Side-chain changes in a minibinder for a pentatricopeptide repeat protein

The target, all or part of a Fagaceae pentatricopeptide repeat-containing protein, has the sequence: MQDCGECPSPQTYAILLDGFCKKQKIGEAMALFQEMEDKKLDHNIVIYSILINGLCNIKKLTAARELFNSLPLKGLRSNVWTYTIMIKGLCKEGLIVEACELLKKMDGNGCSPNDCTYNTLIQGLLQRNETSKAMEFVKIMVGKGFSANASTASMLIDLISADLGDKVLKELLQ

The starting binder, a helical protein of 81 residues, has the sequence: SESSEDDSEESEEFKKKLKKLFELLYELLGNKYPEVFEFYRKEIENNDDLSIEEFKEIMLEKLKILKKLIEKKMKEKEENQ

In silico complex, binder last:
């Protein structure tokens, strides 16, 4: 029987859910999430973003996408963090066209991509050998005044070093 | 090598591309490491006599040094957290 006098805060549930997801115990995370729904505590975008991230990390992209797409029906609006999680998951599964389209949809949905969003997409594209698309978004990122983080810069330097004075330079400097 | 005017034009075009590349890298890094990029700019300007292949080798070495510097600063930031 639940103790009505001491319900965990939404932040406490978020910490527990994140812990289960990081340990790849998604079954336990979903059970805890069901408990939160039974208590009518599921109005928090942070909770859903943690679950979506957990599902992406165990390659359950279909489930992650379904949960992401259900957010409007639950009265929840995705934030930059939520979109960035999905973009990362899509890239990990090789769905680069969809990842790029999702970033472009962020602006149309009133959610501007930030430094982390662009770096996440660019890293995903480079890891999937999508050099031409990656360079396109590098130009967009710089044009918006954002910067490469250390991981992105290292990947770009490796790419340039392997292809110095050739195809990559032409696309980058176009 | 036995190059003609065409080889000289290719070398100048390559140097122009490298100047643009390093300026873009400077912007990409948020205008960090100004002394490093000043050194790279001077290296490009001061090596008019090098072949394209010699210039590529020099630039590859400089890119490796830049990468190590970026990785070193990333490790220092993690240790200080």
């Amino acid at each position: 029987m639940q103790d009505c006098g001491e319900c965990p805060s939404p932040q406490t549930y978020a910490i527990l859910l994140d812990g289960f997801c990081k340990k790849q115990k998604i079954g336990e995370a979903m059970a805890l999430f069901q408990e939160m729904e039974d208590k009518k505590l599921d109005h928090n975008i942070v909770i859903y973003s943690i679950l979506i991230n957990g599902l992406c990390n165990i390659k359950k992209l279909t489930a992650a996408r379904e949960l992401f797409n259900s957010l409007p029906l639950k009265g929840l609006r995705s934030n930059v963090w939520t979109y960035t999680i999905m973009i990362k998951g899509l890239c990990k599964e090789g769905l680069i066209v969809e990842a790029c389209e999702l970033l472009k949809k962020m602006d149309g949905n009133g959610c501007s991509p930030n430094d982390c969003t662009y770096n996440t997409l660019i890293q995903g594209l480079l890891q999937r050998n999508e050099t031409s698309k990656a360079m396109e978004f590098v130009k967009i990122m710089v044009g918006k005044g954002f910067s490469a983080n250390a991981s992105t810069a290292s990947m770009l330097i490796d790419l340039i070093s392997a292809d110095l004075g050739d195809k990559v330079l032409k696309e980058l400097l176009q | 090598s036995e190059s003609s005017e065409d080889d000289s034009e290719e070398s100048e075009e390559f140097k122009k591309k490298l100047k643009k590349l390093f300026e873009l890298l400077y912007e990409l890094l948020g205008n960090k490491y100004p002394e490093v990029f000043e050194f790279y700019r001077k290296e490009i300007e001061n090596n008019d006599d090098l072949s394209i292949e010699e210039f590529k080798e020099i630039m590859l070495e400089k890119l490796k040094i830049l990468k190590k510097l970026i990785e070193k600063k990333m490790k220092e930031k993690e240790e200080n957290q």

The site runs from V138 to L173 of the target and is largely helical and nonpolar. Binder helix 1 lies against target residues including V138, V142, A148, I160 and L173, while binder helix 3 meets A150, I157, D158, S161 and L164. All structures and effects described here come from computational prediction, and real binding may differ. Each mutant is compared with the template, the best design up to that point.

Following L28N, L63V and K67L, the complex is predicted to show greatly impaired binding. In the template, binder L28 rests against target V138, V142, A148 and L156, and its backbone hydrogen-bonds to that of A148. Binder L63 covers target I157 and S161, while K67 lies along I157 and forms a salt bridge with D158. The mutant cannot be placed reliably on the target. A polar group in a nonpolar patch, a shorter side chain and a lost charge pair could each contribute.

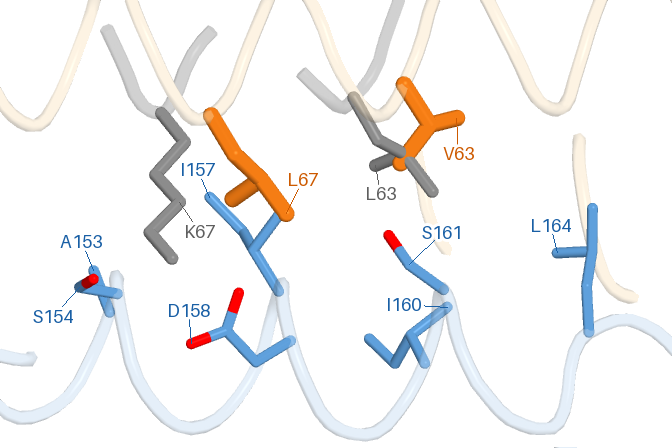
K67L and L63V, laid onto the template's pose near target I157, D158 and S161, with old side chains gray, new ones orange and target residues blue. These views use one predicted model apiece and draw its polar contacts as dashes; the text goes by what most predictions agree on, which may be fewer bonds.

If we introduce L28F, L29F and L63I, we can expect much looser binding. Binder L29, which only grazes target S147 and A153, changes along with the two packing leucines, and no dependable pose remains. All the replacements are hydrophobic, so shape may be the difficulty: phenylalanine is bulkier than leucine, and isoleucine branches closer to the backbone.

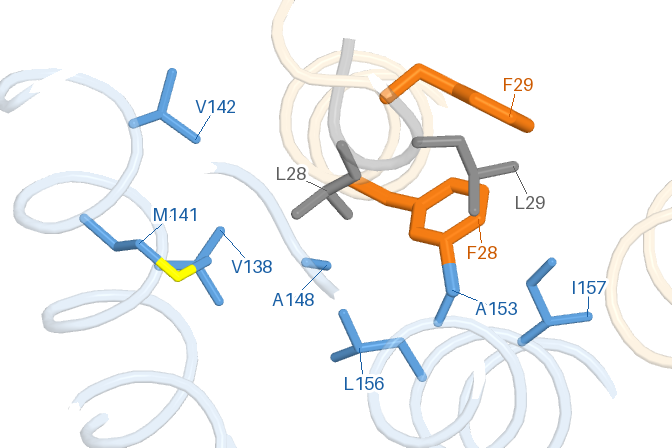
L28F and L29F beside target V138, V142, A148 and A153.

For this binder, the combination of L28N, L60Y and L63P is predicted to hinder binding severely. Binder L60 normally sits against target S161 and L164, but the mutant's position is too uncertain to assign new contacts. Tyrosine needs more room, asparagine gives up nonpolar surface, and proline tends to break a helix. Their effects cannot be separated here.

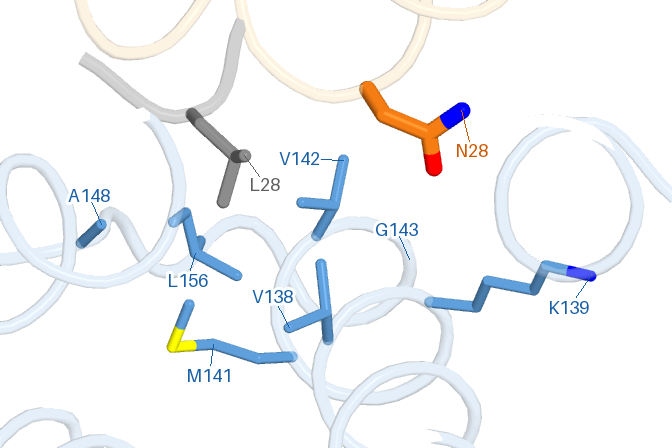
L28N, laid onto the template's pose, near target V138, V142, A148 and L156.

Following L29Q alone, the modelled complex shows greatly impaired binding and has no well-defined arrangement. The leucine's faint contact with target S147 and A153 hardly explains so large a loss. It may help support the binder's own fold, a job for which polar glutamine would be less suited.

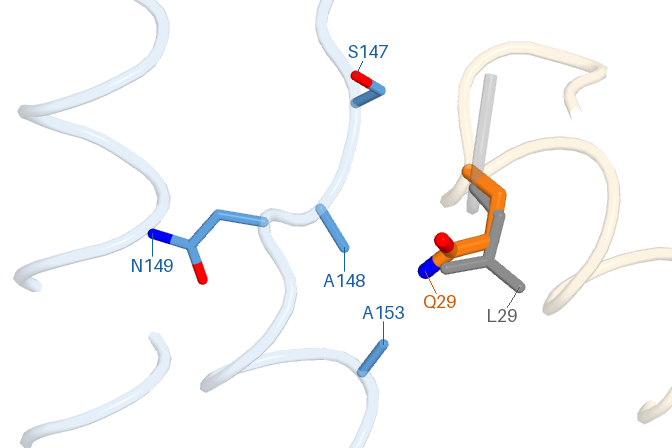
L29Q next to target S147, A148 and A153.

If we introduce F14M, the prediction is much tighter binding. Binder F14 rests on target G165, whereas M14 has no consistent partner on the target. Elsewhere, binder L29 settles against target A153, and L28 stops packing against A148. These shifts do not account for the size of the gain, although a flexible methionine may let helix 1 seat more easily than a rigid ring does. This mutant becomes the template.

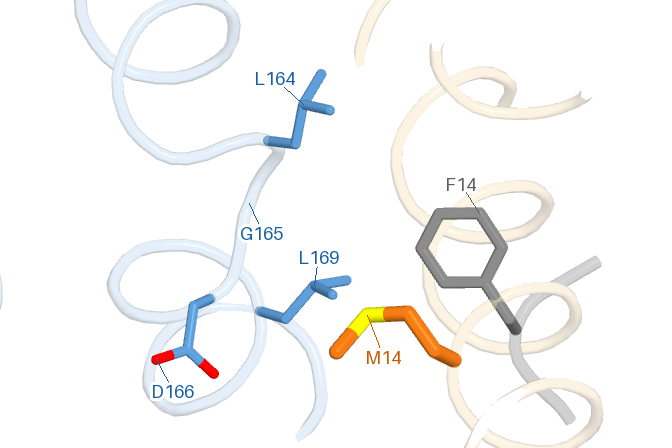
F14M near target L164, G165 and L169.

For this binder, L21F is expected to hinder binding. In the current template, binder L21 contacts target I160. Phenylalanine keeps that contact and also reaches L169, L172 and L173, while binder L28 regains A148. The added contacts leave the loss unexplained, though the ring may fit this nonpolar surface awkwardly. Leucine stays.

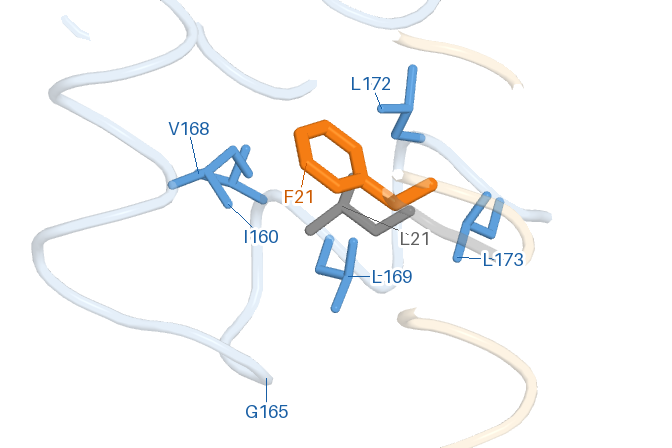
L21F among target I160, L169, L172 and L173.

Following E5P, the complex shows essentially unchanged binding in the prediction. Position 5 lies in a loop near the binder's N terminus, and neither side chain makes lasting contact with the target. Proline is presumably tolerated because there is no helix here to disrupt. The mutation is not kept.

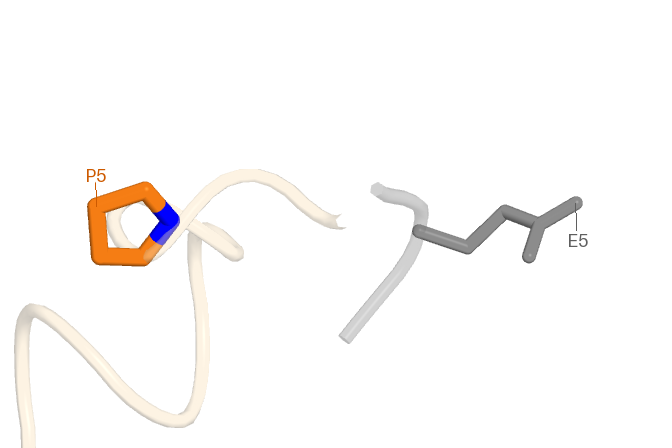
E5P, with the old binder laid onto the new pose and no target residue close enough to draw.

If we introduce I70V, we can expect binding to hold about steady. Binder I70 touches target A150, and the smaller valine touches A153 and S154 as well. Binder K67 gains a hydrogen bond to target S154, M74 reaches S151, and L21 reaches G165. Helix 3 may lie closer to these small residues, but with no clear benefit, and the template keeps isoleucine.

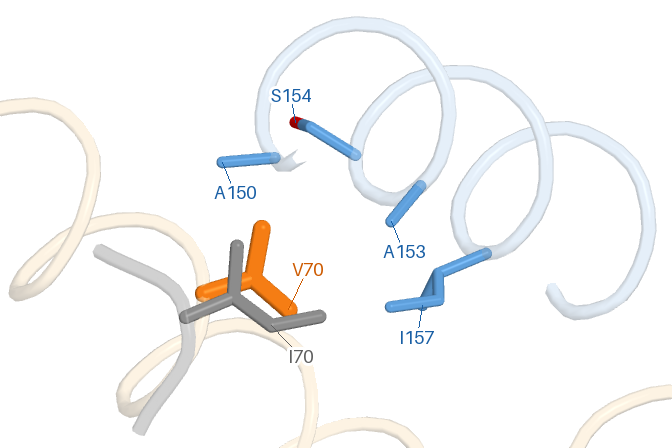
I70V facing target A150, A153 and S154.

For this binder, K67H is predicted to hinder binding. Histidine still lies against target I157 and makes hydrogen bonds to S154 and D158, but lysine's salt bridge with D158 is gone. Binder L29 also loses its contact with target A153. Histidine is mostly uncharged at neutral pH, so its hydrogen bonds probably do not make up for the charge pair. Lysine stays.

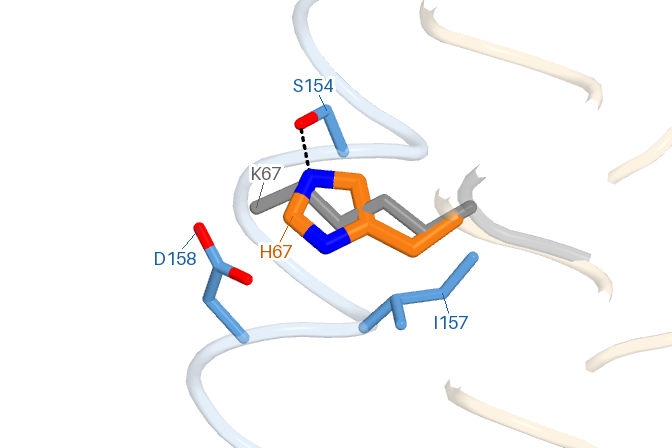
K67H beside target S154, I157 and D158.

Following L28A, L63R and K67E, the computed complex shows severely impaired binding, with no reliable pose. Alanine removes most of the side chain that covers target V138 and V142. Arginine brings a charge to the position facing I157, and glutamate puts a negative charge where lysine pairs with D158. Any of these could be damaging.

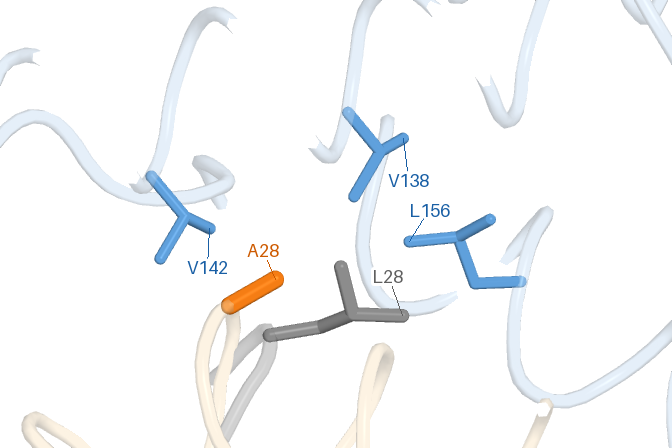
L28A opposite target V138, V142 and L156.

If we introduce M14Y, L28N and K67M, the expected result is far looser binding. Tyrosine returns a ring to binder position 14, and asparagine makes position 28 polar. Methionine resembles the nonpolar stem of lysine but cannot form a salt bridge with target D158. The mutant finds no clear seat on the target, and the loss cannot be assigned to one mutation.

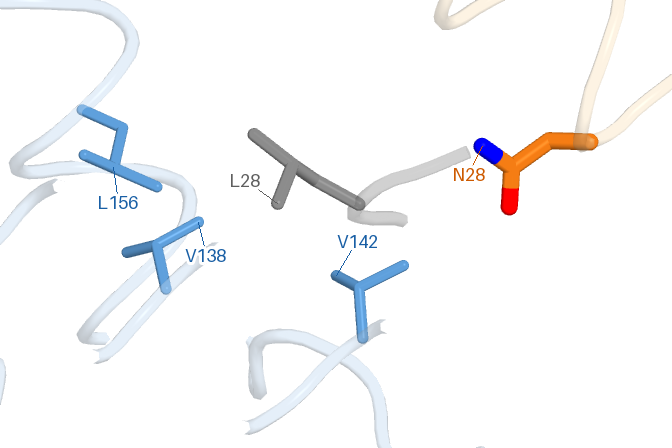
L28N, laid onto the template's pose, facing target V138, V142 and L156.

For this binder, L18I, L29H and L63D together are predicted to hinder binding greatly. In the template, binder L18 contacts target L164, L29 contacts A153, and L63 contacts I157 and S161. The mutant's placement is uncertain. Aspartate seems especially ill suited, since it brings a negative charge against I157 and near D158, but the earlier L29Q result makes histidine a suspect too.

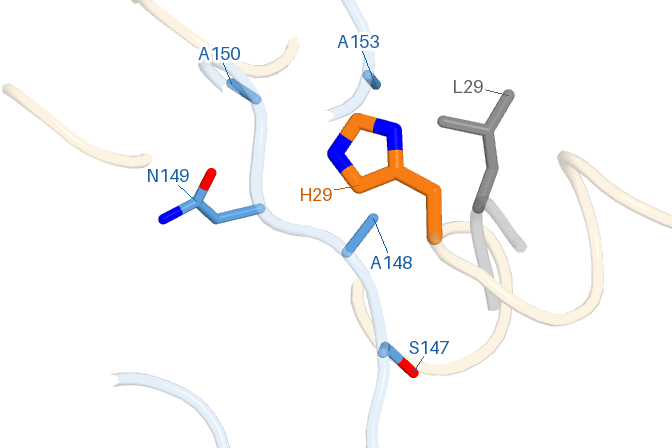
L29H near target S147, A148 and A153.

Following K67F, the complex is predicted to show greatly impaired binding, and its geometry is no longer well defined. Phenylalanine could in principle cover target I157, but it offers D158 neither a charge nor a hydrogen bond. Together with the milder loss from histidine, this suggests that binder position 67 needs a polar tip, preferably a positive one.

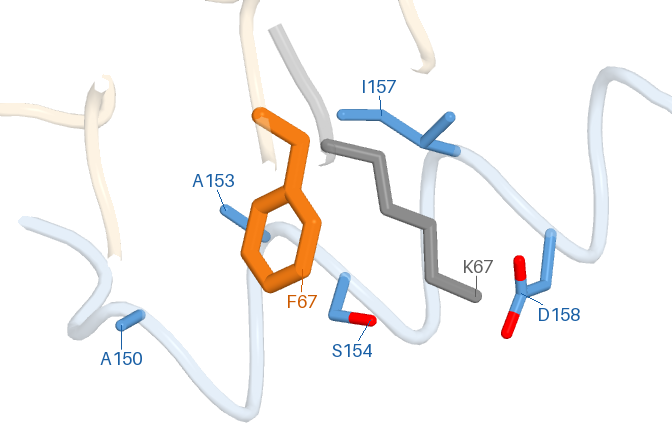
K67F near target S154, I157 and D158.

If we introduce K17E, L24F and I70V, the prediction is tighter binding. In the template, binder K17 only brushes target L173, and L24 is marginally in touch with L172 and L173. In the mutant, E17 lies against target K170, a plausible match of charges although no salt bridge is seen, and F24 covers V138 and V142. V70 again meets A150, A153 and S154. Binder L28 regains target A148, K67 hydrogen-bonds to S154, and M74 reaches S151. Since I70V alone makes little difference, the gain probably involves K17E, L24F or the combination. All three mutations enter the template.

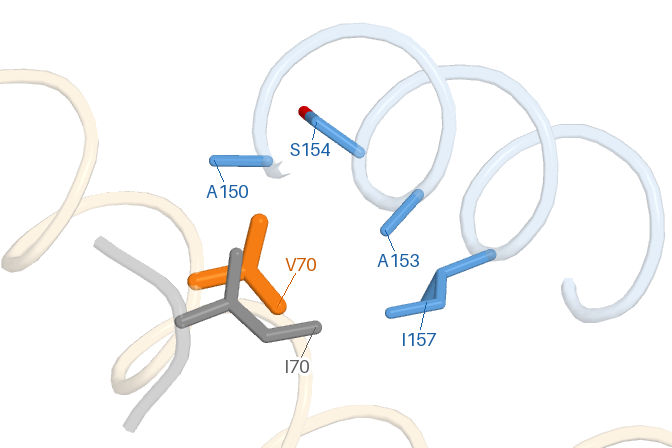
I70V against target A150, A153 and S154.

For this binder, E27R is expected to be roughly binding-neutral. Binder E27 rests against target V142, whereas arginine only skims V142 and S147. Neither forms a salt bridge with the target, which may be why reversing the charge matters little. Glutamate is retained.

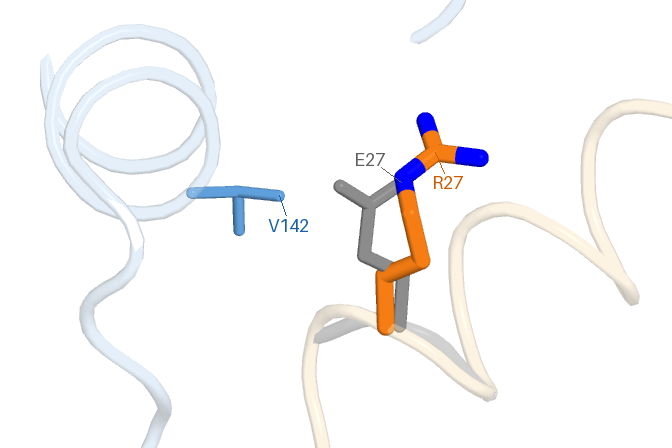
E27R beside target V142.

The best design carries F14M, K17E, L24F and I70V. It has a confidently modelled interface and is predicted to bind much better than the starting binder.

Its sequence is: SESSEDDSEESEEMKKELKKLFEFLYELLGNKYPEVFEFYRKEIENNDDLSIEEFKEIMLEKLKILKKLVEKKMKEKEENQ

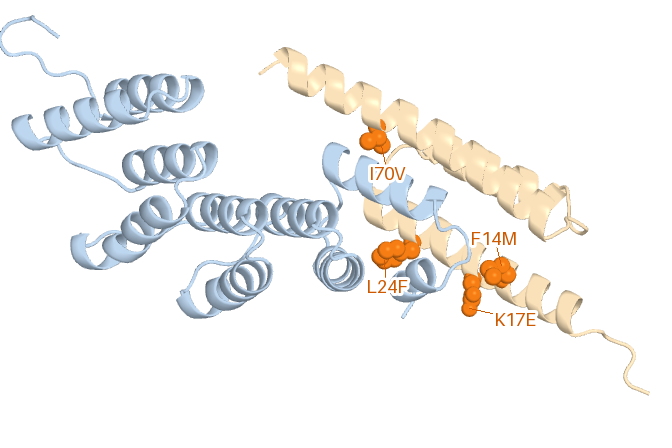
The final complex, with the target pale blue, the binder pale orange and the side chains that differ from the start shown as orange spheres.

For this target, the predictions favor a hydrophobic face on each of the two contacting binder helices, joined by a well-placed positive charge. On helix 1, L28 and F24 cover the target's V138 and V142 patch, with the backbone of L28 bonded to A148. Binder L21 lies against target I160, L169, L172 and L173, and leucine is preferred there to phenylalanine. Methionine is preferred to phenylalanine at position 14, which touches target G165 in the final model, and leucine to glutamine at position 29. The support for F24, and for E17 beside target K170, comes only from a combined mutant.

On helix 3, binder L60 and L63 cover the target's stretch from I157 to L164, and position 70 accepts valine or isoleucine opposite A150. Position 67 favors lysine, whose stem lies on I157 while its charge pairs with D158. The predictions argue against removing that charge and against replacing L28 or L63, although those leucines are changed only alongside other residues. Positions 5 and 27 appear more tolerant. As L21F shows, touching more of the target does not by itself improve predicted binding.